Q: The target is bacterial bis(5'-nucleosyl)-tetraphosphatase [asymmetrical].

Target sequence: MKVRTLSAGVVVVRREGNAWRCLLLRAFQYWDSPKGQVEPGEKPIEAAVREVREETGIRELNFFLGHEYMETGPYARGKVARYYLAETPGKHVVLGVNPDLGRPEHQEYRWVSFRRARQLASPRVQRVLEWAEQRLRQAGADAAQASGDHGRSAGAGRS

Starting minibinder: MEEVVRTIRAVIDRMLASPNPRSRRLGRRADAILDRLVAHAGEVTDQGQGDHEDMLALIARYLALQ

Here is the predicted structure of the unmutated complex.
Amino acid sequence: MKVRTLSAGVVVVRREGNAWRCLLLRAFQYWDSPKGQVEPGEKPIEAAVREVREETGIRELNFFLGHEYMETGPYARGKVARYYLAETPGKHVVLGVNPDLGRPEHQEYRWVSFRRARQLASPRVQRVLEWAEQRLRQAGADAAQASGDHGRSAGAGRS
Amino acid sequence: MEEVVRTIRAVIDRMLASPNPRSRRLGRRADAILDRLVAHAGEVTDQGQGDHEDMLALIARYLALQ
């Protein structure tokens, strides 16, 4: 199947104590990260940031793990969705009202644990959430090793 | 859910009744998609999500032309 469209979005996360919360938006019964179609002349990362702003009002995204991404698809007759991963400092979300529809495009948003997010999402989006959670766990493990080692280290090894 | 479907169906009905042939074509495509979405309500599939996205894009194109 040929790729016909590329959408780009962001798994948006925030810290809550020692845990991560991720943002999901609901349209009909479908839960997903904010995302939308990459427009002609637009880089995918630019589209991803724009779509987050348009759909949630979130303007502050910290790509602390760089612009690494995961793609899913093709699905639904050749769609591919690319997801980046970024942190936002707050939890304020304003779902945009589409004045021509008289209602928001998304009916609901939630900040949820990755476990709950996987329960809400389709299998395709579950894979994205698993990828994002893995990246966050690796970043946490790398930071803990860099800041100190509480156990004995063998002289030959790194921990 | 019924409120969202009712609102979208009202917009599609306006598209289908438009004097503009392009608007009517967009409406016919959106209508077929909505019928599939309603027929499979409650099923969470990648195809269903894609259909939802396509329907909204068609409606957005129509509204941009008004």
């Amino acid at each position: 199947m040929k790729v016909r469209t590329l959408s780009a979005g962001v798994v948006v996360v925030r810290r809550e104590g020692n845990a991560w919360r991720c943002l999901l938006l609901r349209a009909f019964q479908y839960w997903d990260s904010p995302k939308g179609q990459v427009e002609p002349g637009e880089k995918p990362i630019e589209a991803a940031v724009r779509e987050v702003r348009e759909e949630t009002g979130i303007r502050e995204l910290n790509f602390f793990l760089g612009h690494e991404y995961m793609e899913t698809g093709p699905y639904a007759r050749g769609k591919v969705a690319r997801y980046y991963l970024a942190e936002t400092p707050g939890k304020h979300v304003v779902l945009g009202v589409n004045p021509d529809l008289g209602r928001p495009e998304h009916q609901e948003y939630r900040w949820v644990s990755f476990r709950r997010a996987r329960q809400l999402a389709s299998p395709r989006v579950q894979r994205v959430l698993e990828w994002a959670e893995q990246r966050l766990r690796q970043a946490g493990a790398d930071a803990a090793q860099a800041s100190g080692d509480h156990g004995r280290s063998a002289g030959a090894g790194r921990s | 859910m019924e409120e969202v479907v009712r609102t979208i169906r009202a917009v599609i009905d306006r598209m289908l009744a438009s004097p503009n042939p392009r608007s009517r074509r967009l409406g016919r495509r959106a209508d077929a998609i909505l019928d599939r979405l309603v027929a499979h309500a409650g099923e969470v599939t990648d195809q269903g999500q894609g259909d939802h996205e396509d329907m909204l894009a068609l409606i957005a194109r129509y509204l941009a032309l008004q």

A: All effects on binding are estimated from computed structures, without experimental testing.

Q: How does the binder fare with I8->N/A41->I?

A: I8 has no lasting target contact, and A41 only grazes target Q29. The design greatly underperforms the start in silico, with no reliable pose to show why. The start remains the parent, the design that receives the replacements.

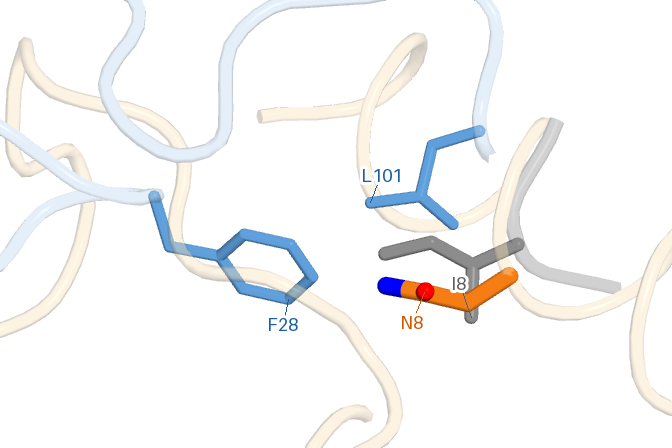
I8->N overlaid on the parent's pose near target F28 and L101, with the old side chain gray, the new one orange and target residues blue. Throughout, dashed lines are the polar contacts of just the one model drawn; the discussion ignores those that don't recur across predictions.

Q: What about M1->N/Q47->P?

A: M1 rests on target F28, and Q47, in helix 3, on target A76. The pair is computed to be strongly unfavorable, and its placement is uncertain. Proline may distort the helix, though either replacement could be responsible.

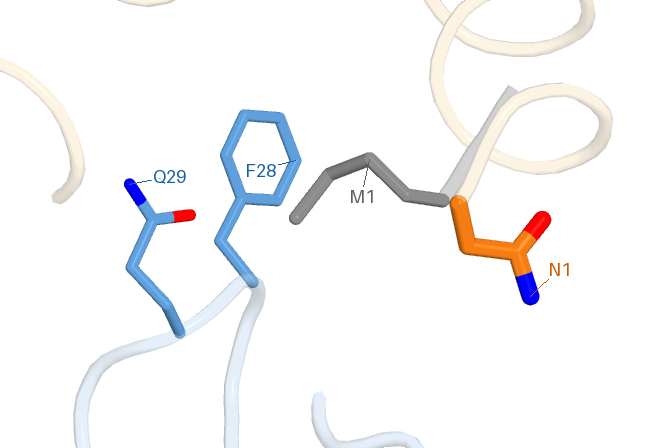
M1->N overlaid on the parent's pose near target F28 and Q29.

Q: And A41->I/V44->N?

A: In the loop before helix 3, A41 brushes target Q29 and V44 lies against target S122. This design outperforms the parent by a wide margin in silico, and both replacements carry forward. I41 packs against target F28, N44 stays on S122, and binder H40 gains a backbone hydrogen bond to Q29. Covering an aromatic ring with a larger hydrophobic side chain plausibly helps, but the two contributions cannot be separated.

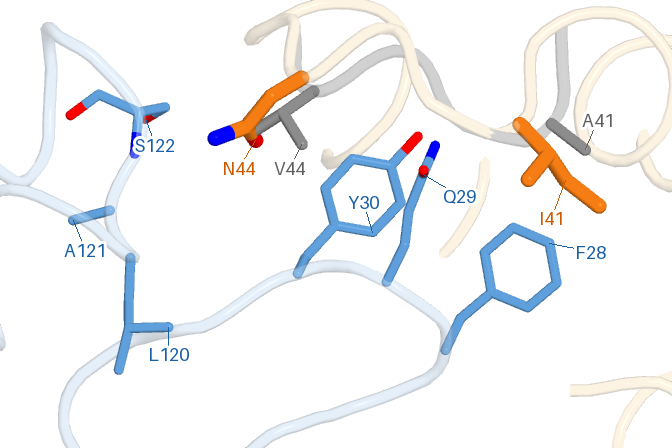
A41->I/V44->N with target F28, Q29 and S122.

Q: What does L37->F/T45->W do?

A: L37, in helix 2, contacts target F28, while loop residue T45 skims target Y30. The result is computed to be highly unfavorable. No dependable pose emerges, so crowding by the added rings is only a guess.

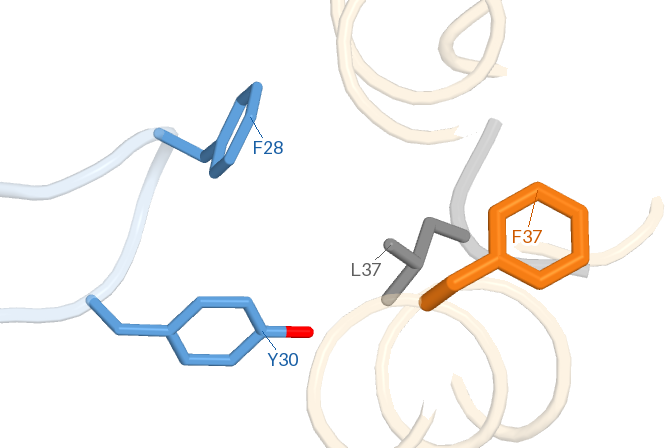
L37->F beside target F28 and Y30.

Q: How about Q47->V/L63->F?

A: Both sit in helix 3, Q47 against target A76 and L63 against target D100 and L101. The design underperforms heavily in silico and cannot be placed reliably. Valine's modest helix propensity may contribute, but no contacts settle the cause.

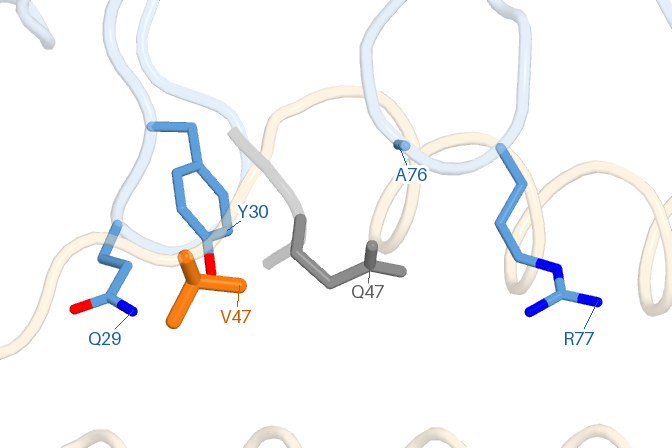
Q47->V overlaid on the parent's pose near target A76 and R77.

Q: What happens with L37->V/D54->Q?

A: L37 touches target F28, and D54, in helix 3, forms a salt bridge with target K79. The pair is computed to be very unfavorable. Neither new residue holds a steady contact, the binder shifts, and its D46 loses a salt bridge to target R124. Shortening a hydrophobic side chain while removing a charge probably loosens the fit.

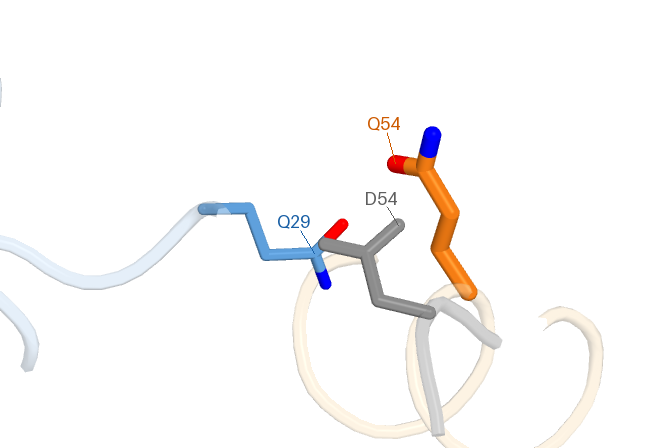
D54->Q near target Q29, with the parent overlaid on the new pose.

Q: And L37->Y/Q47->F?

A: These replace the leucine on target F28 and the glutamine on target A76. In silico, the design underperforms by a large margin. Without a trustworthy pose, the reason stays open.

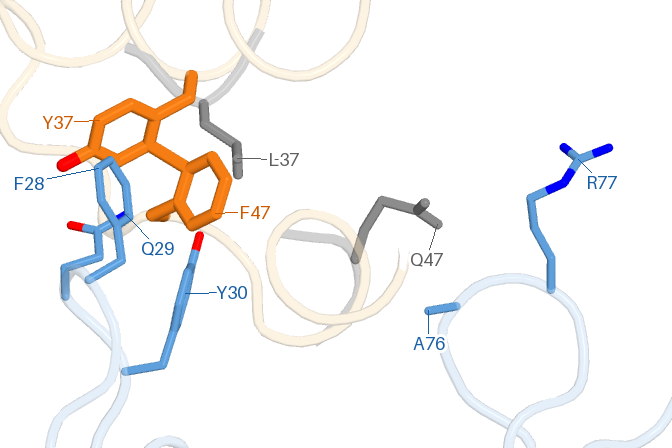
L37->Y/Q47->F overlaid on the parent's pose near target F28, Y30 and A76.

Q: What comes of D46->P/L63->F?

A: D46, early in helix 3, lies against target Y75 and pairs its charge with target R124; L63 meets target D100 and L101. The combination is computed to be strongly unfavorable, leaving the binding mode unresolved. Proline cannot form that salt bridge, though L63->F, shared with another poor design, may also matter.

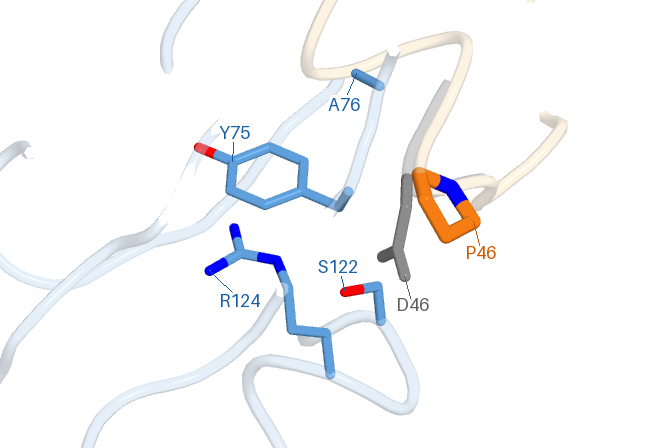
D46->P overlaid on the parent's pose near target Y75, S122 and R124.

Q: How does L37->W/N44->H compare?

A: L37 leans on target F28 and N44 on target S122. The design underperforms in silico. W37 keeps the F28 contact and hydrogen-bonds to target Y30, while H44 leaves S122 to bond with target Q29. Binder H40 and G42 lose their backbone bonds to Q29 as I41 gains one, so the rearrangement may cost more than it returns.

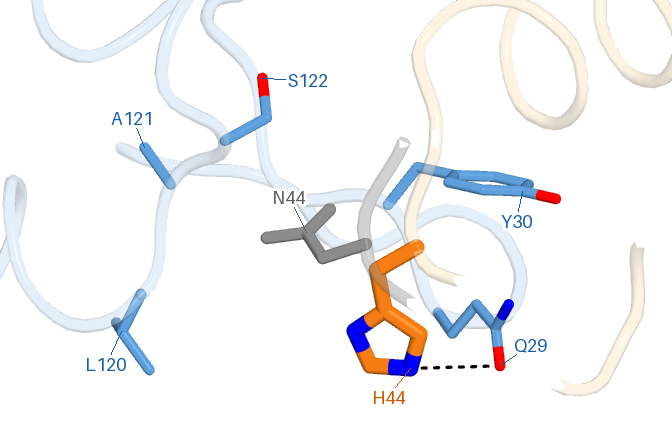
N44->H with target Q29, Y30 and S122.

Q: What about L37->K/E53->A?

A: L37 contacts target F28. E53, in helix 3, forms salt bridges with target K35 and K79 and a hydrogen bond with target Y75, despite lying near the target's acidic D32. The pair is computed to be highly unfavorable and has no convincing pose. Losing those bridges and putting a charge beside F28 probably outweigh any relief of repulsion.

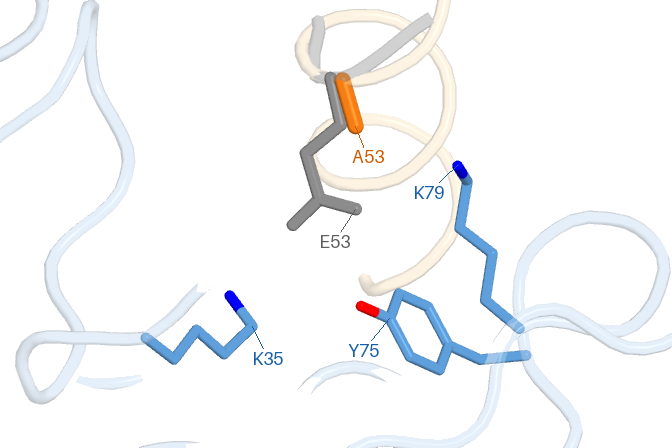
E53->A overlaid on the parent's pose near target K35, Y75 and K79.

Q: And L37->I/G42->H?

A: L37 sits against target F28, and loop residue G42 makes a backbone hydrogen bond to target Q29. This design greatly underperforms in silico. I37 still reaches F28, but H42 has no stable contact, although binder I41 picks up a bond to Q29. The loop may need glycine's flexibility, or branched isoleucine may suit helix 2 poorly.

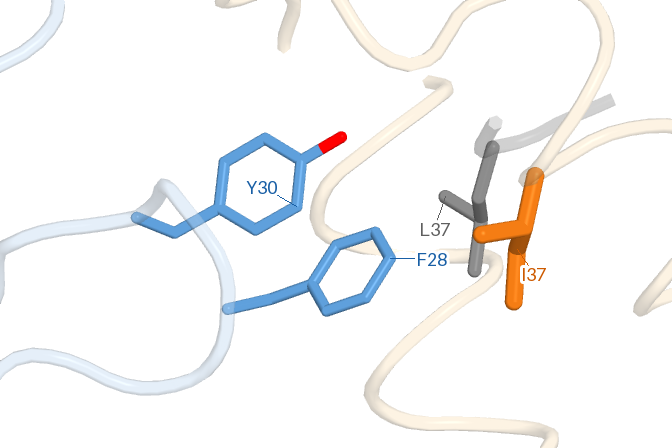
L37->I beside target F28 and Y30.

Q: What does M1->L/Q47->D give?

A: M1 touches target F28 and Q29, and Q47 touches target A76. The replacements are computed to be very unfavorable together. The binder's placement is too uncertain to explain the loss.

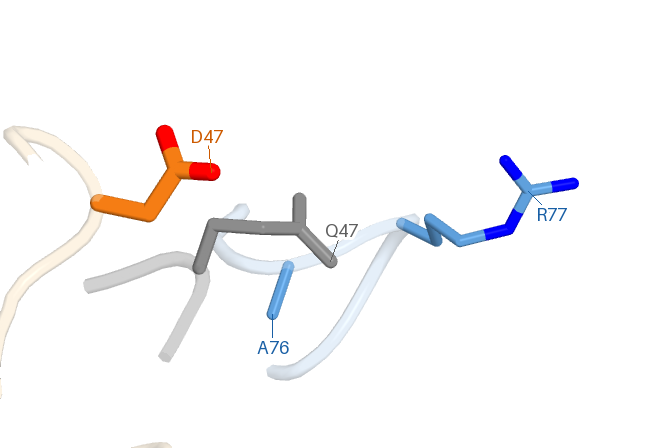
Q47->D overlaid on the parent's pose near target A76 and R77.

Q: How about I8->N/G50->A?

A: I8, in helix 1, lacks a steady partner, and G50, in helix 3, scarcely reaches target Y75, A76 and K79. The design outperforms in silico and becomes the parent. N8 hydrogen-bonds to target R103, and A50 nestles against Y75 and K79. Binder D46 trades its salt bridge with target R124 for a bond to that residue's backbone. Alanine may fill a small gap and steady the helix, though neither replacement is isolated. I8->N also appears in the first, poor design, so its context seems to matter.

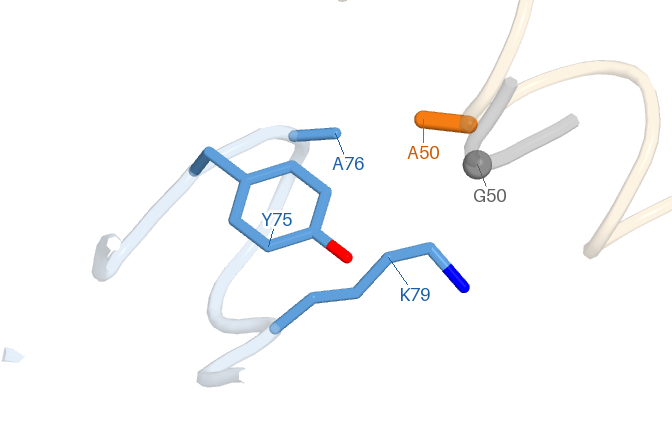
G50->A with target Y75, A76 and K79.

Q: What happens with Q49->W/A50->Y?

A: Q49, in helix 3, lies on target Y30 and hydrogen-bonds to target D32 and R124; A50 meets target Y75 and K79. The pair is computed to be strongly unfavorable, with no credible pose. Two large rings probably overfill this closely fitted stretch.

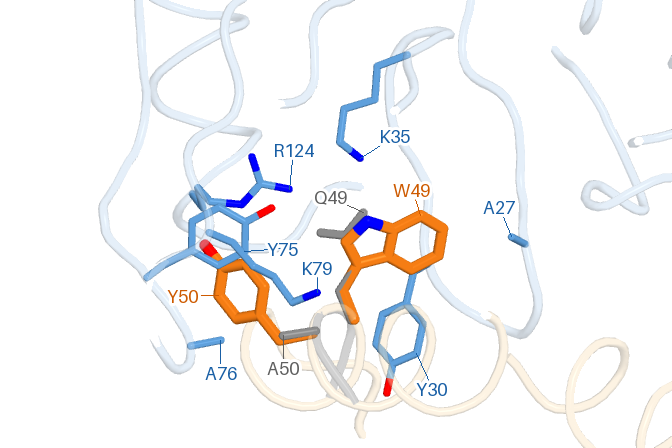
Q49->W/A50->Y overlaid on the parent's pose near target Y30, Y75, K79 and R124.

Q: And M1->N/Q49->H?

A: M1 contacts target F28 and Q29, while Q49 engages target Y30, D32 and R124. The change is computed to be about neutral, so the parent stays. N1 retains F28, and H49 packs against Y30 and D32 and bonds to target S122. Binder L37 loses F28, and H40 its bond to Q29. The new contacts may roughly offset the lost ones.

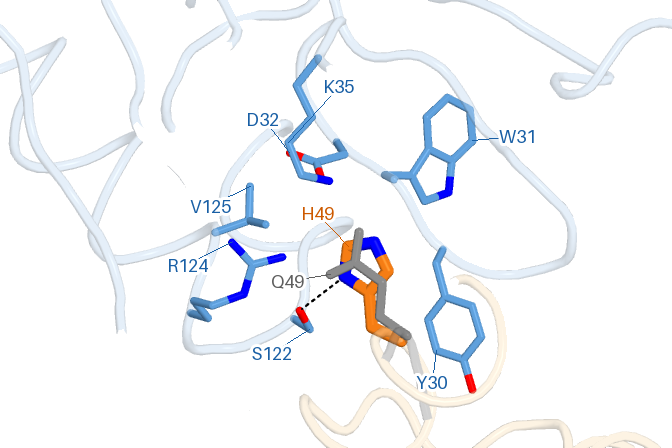
Q49->H with target Y30, D32, S122 and R124.

Q: What about M1->I/H40->T?

A: M1 rests on target F28 and Q29, and H40, ending helix 2, has a backbone hydrogen bond to Q29. The design roughly matches the parent in silico and is not kept. Both new residues preserve those contacts, though binder E43 loses its bond to Q29. A backbone interaction plausibly depends little on the side chain at position 40.

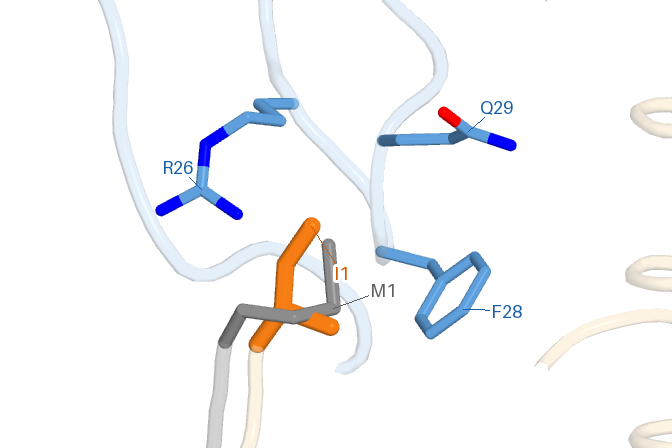
M1->I with target R26, F28 and Q29.

Q: How does V5->W/A50->R fare?

A: V5, in helix 1, touches target F28, and A50 touches target Y75 and K79. The design underperforms severely in silico and lacks a reliable pose. Either larger side chain could clash, and arginine may also repel K79.

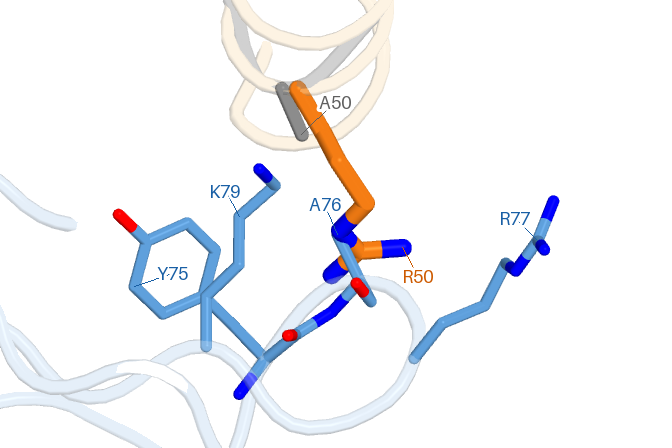
A50->R overlaid on the parent's pose near target Y75, R77 and K79.

Q: Which design ranks highest overall?

A: The one carrying I8->N/A41->I/V44->N/G50->A, which far outperforms the start in silico and has a confidently predicted interface.

Its sequence: MEEVVRTNRAVIDRMLASPNPRSRRLGRRADAILDRLVAHIGENTDQGQADHEDMLALIARYLALQ

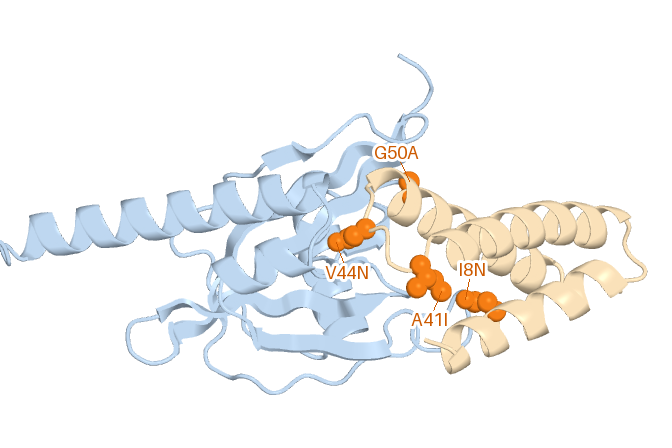
The final complex, with the target pale blue, the binder pale orange and side chains that differ from the start as orange spheres.

Q: What does this target want from a binder?

A: The predictions favor hydrophobic side chains around target F28, supplied by binder M1, V4, V5, L37 and I41, with nearby backbone hydrogen bonds to target Q29. Small polar residues suit other sites: N8 bonds to target R103, and N44 to the backbone of target L120 and A121.

Along helix 3, they favor D46 by target S122 and R124, glutamine or histidine at 49 against target Y30, a small alanine at 50, and acidic E53 and D54 facing the target's lysines. H52 also contacts target F28 and Y30, while aliphatic L56, I59 and L63 cover target L101.

They disfavor designs with bulky residues at 50, proline at 46 or 47, lost acidic charges, or replacements of L37, G42, Q47 or L63. Since every replacement comes paired with another, these position-specific lessons remain inferences.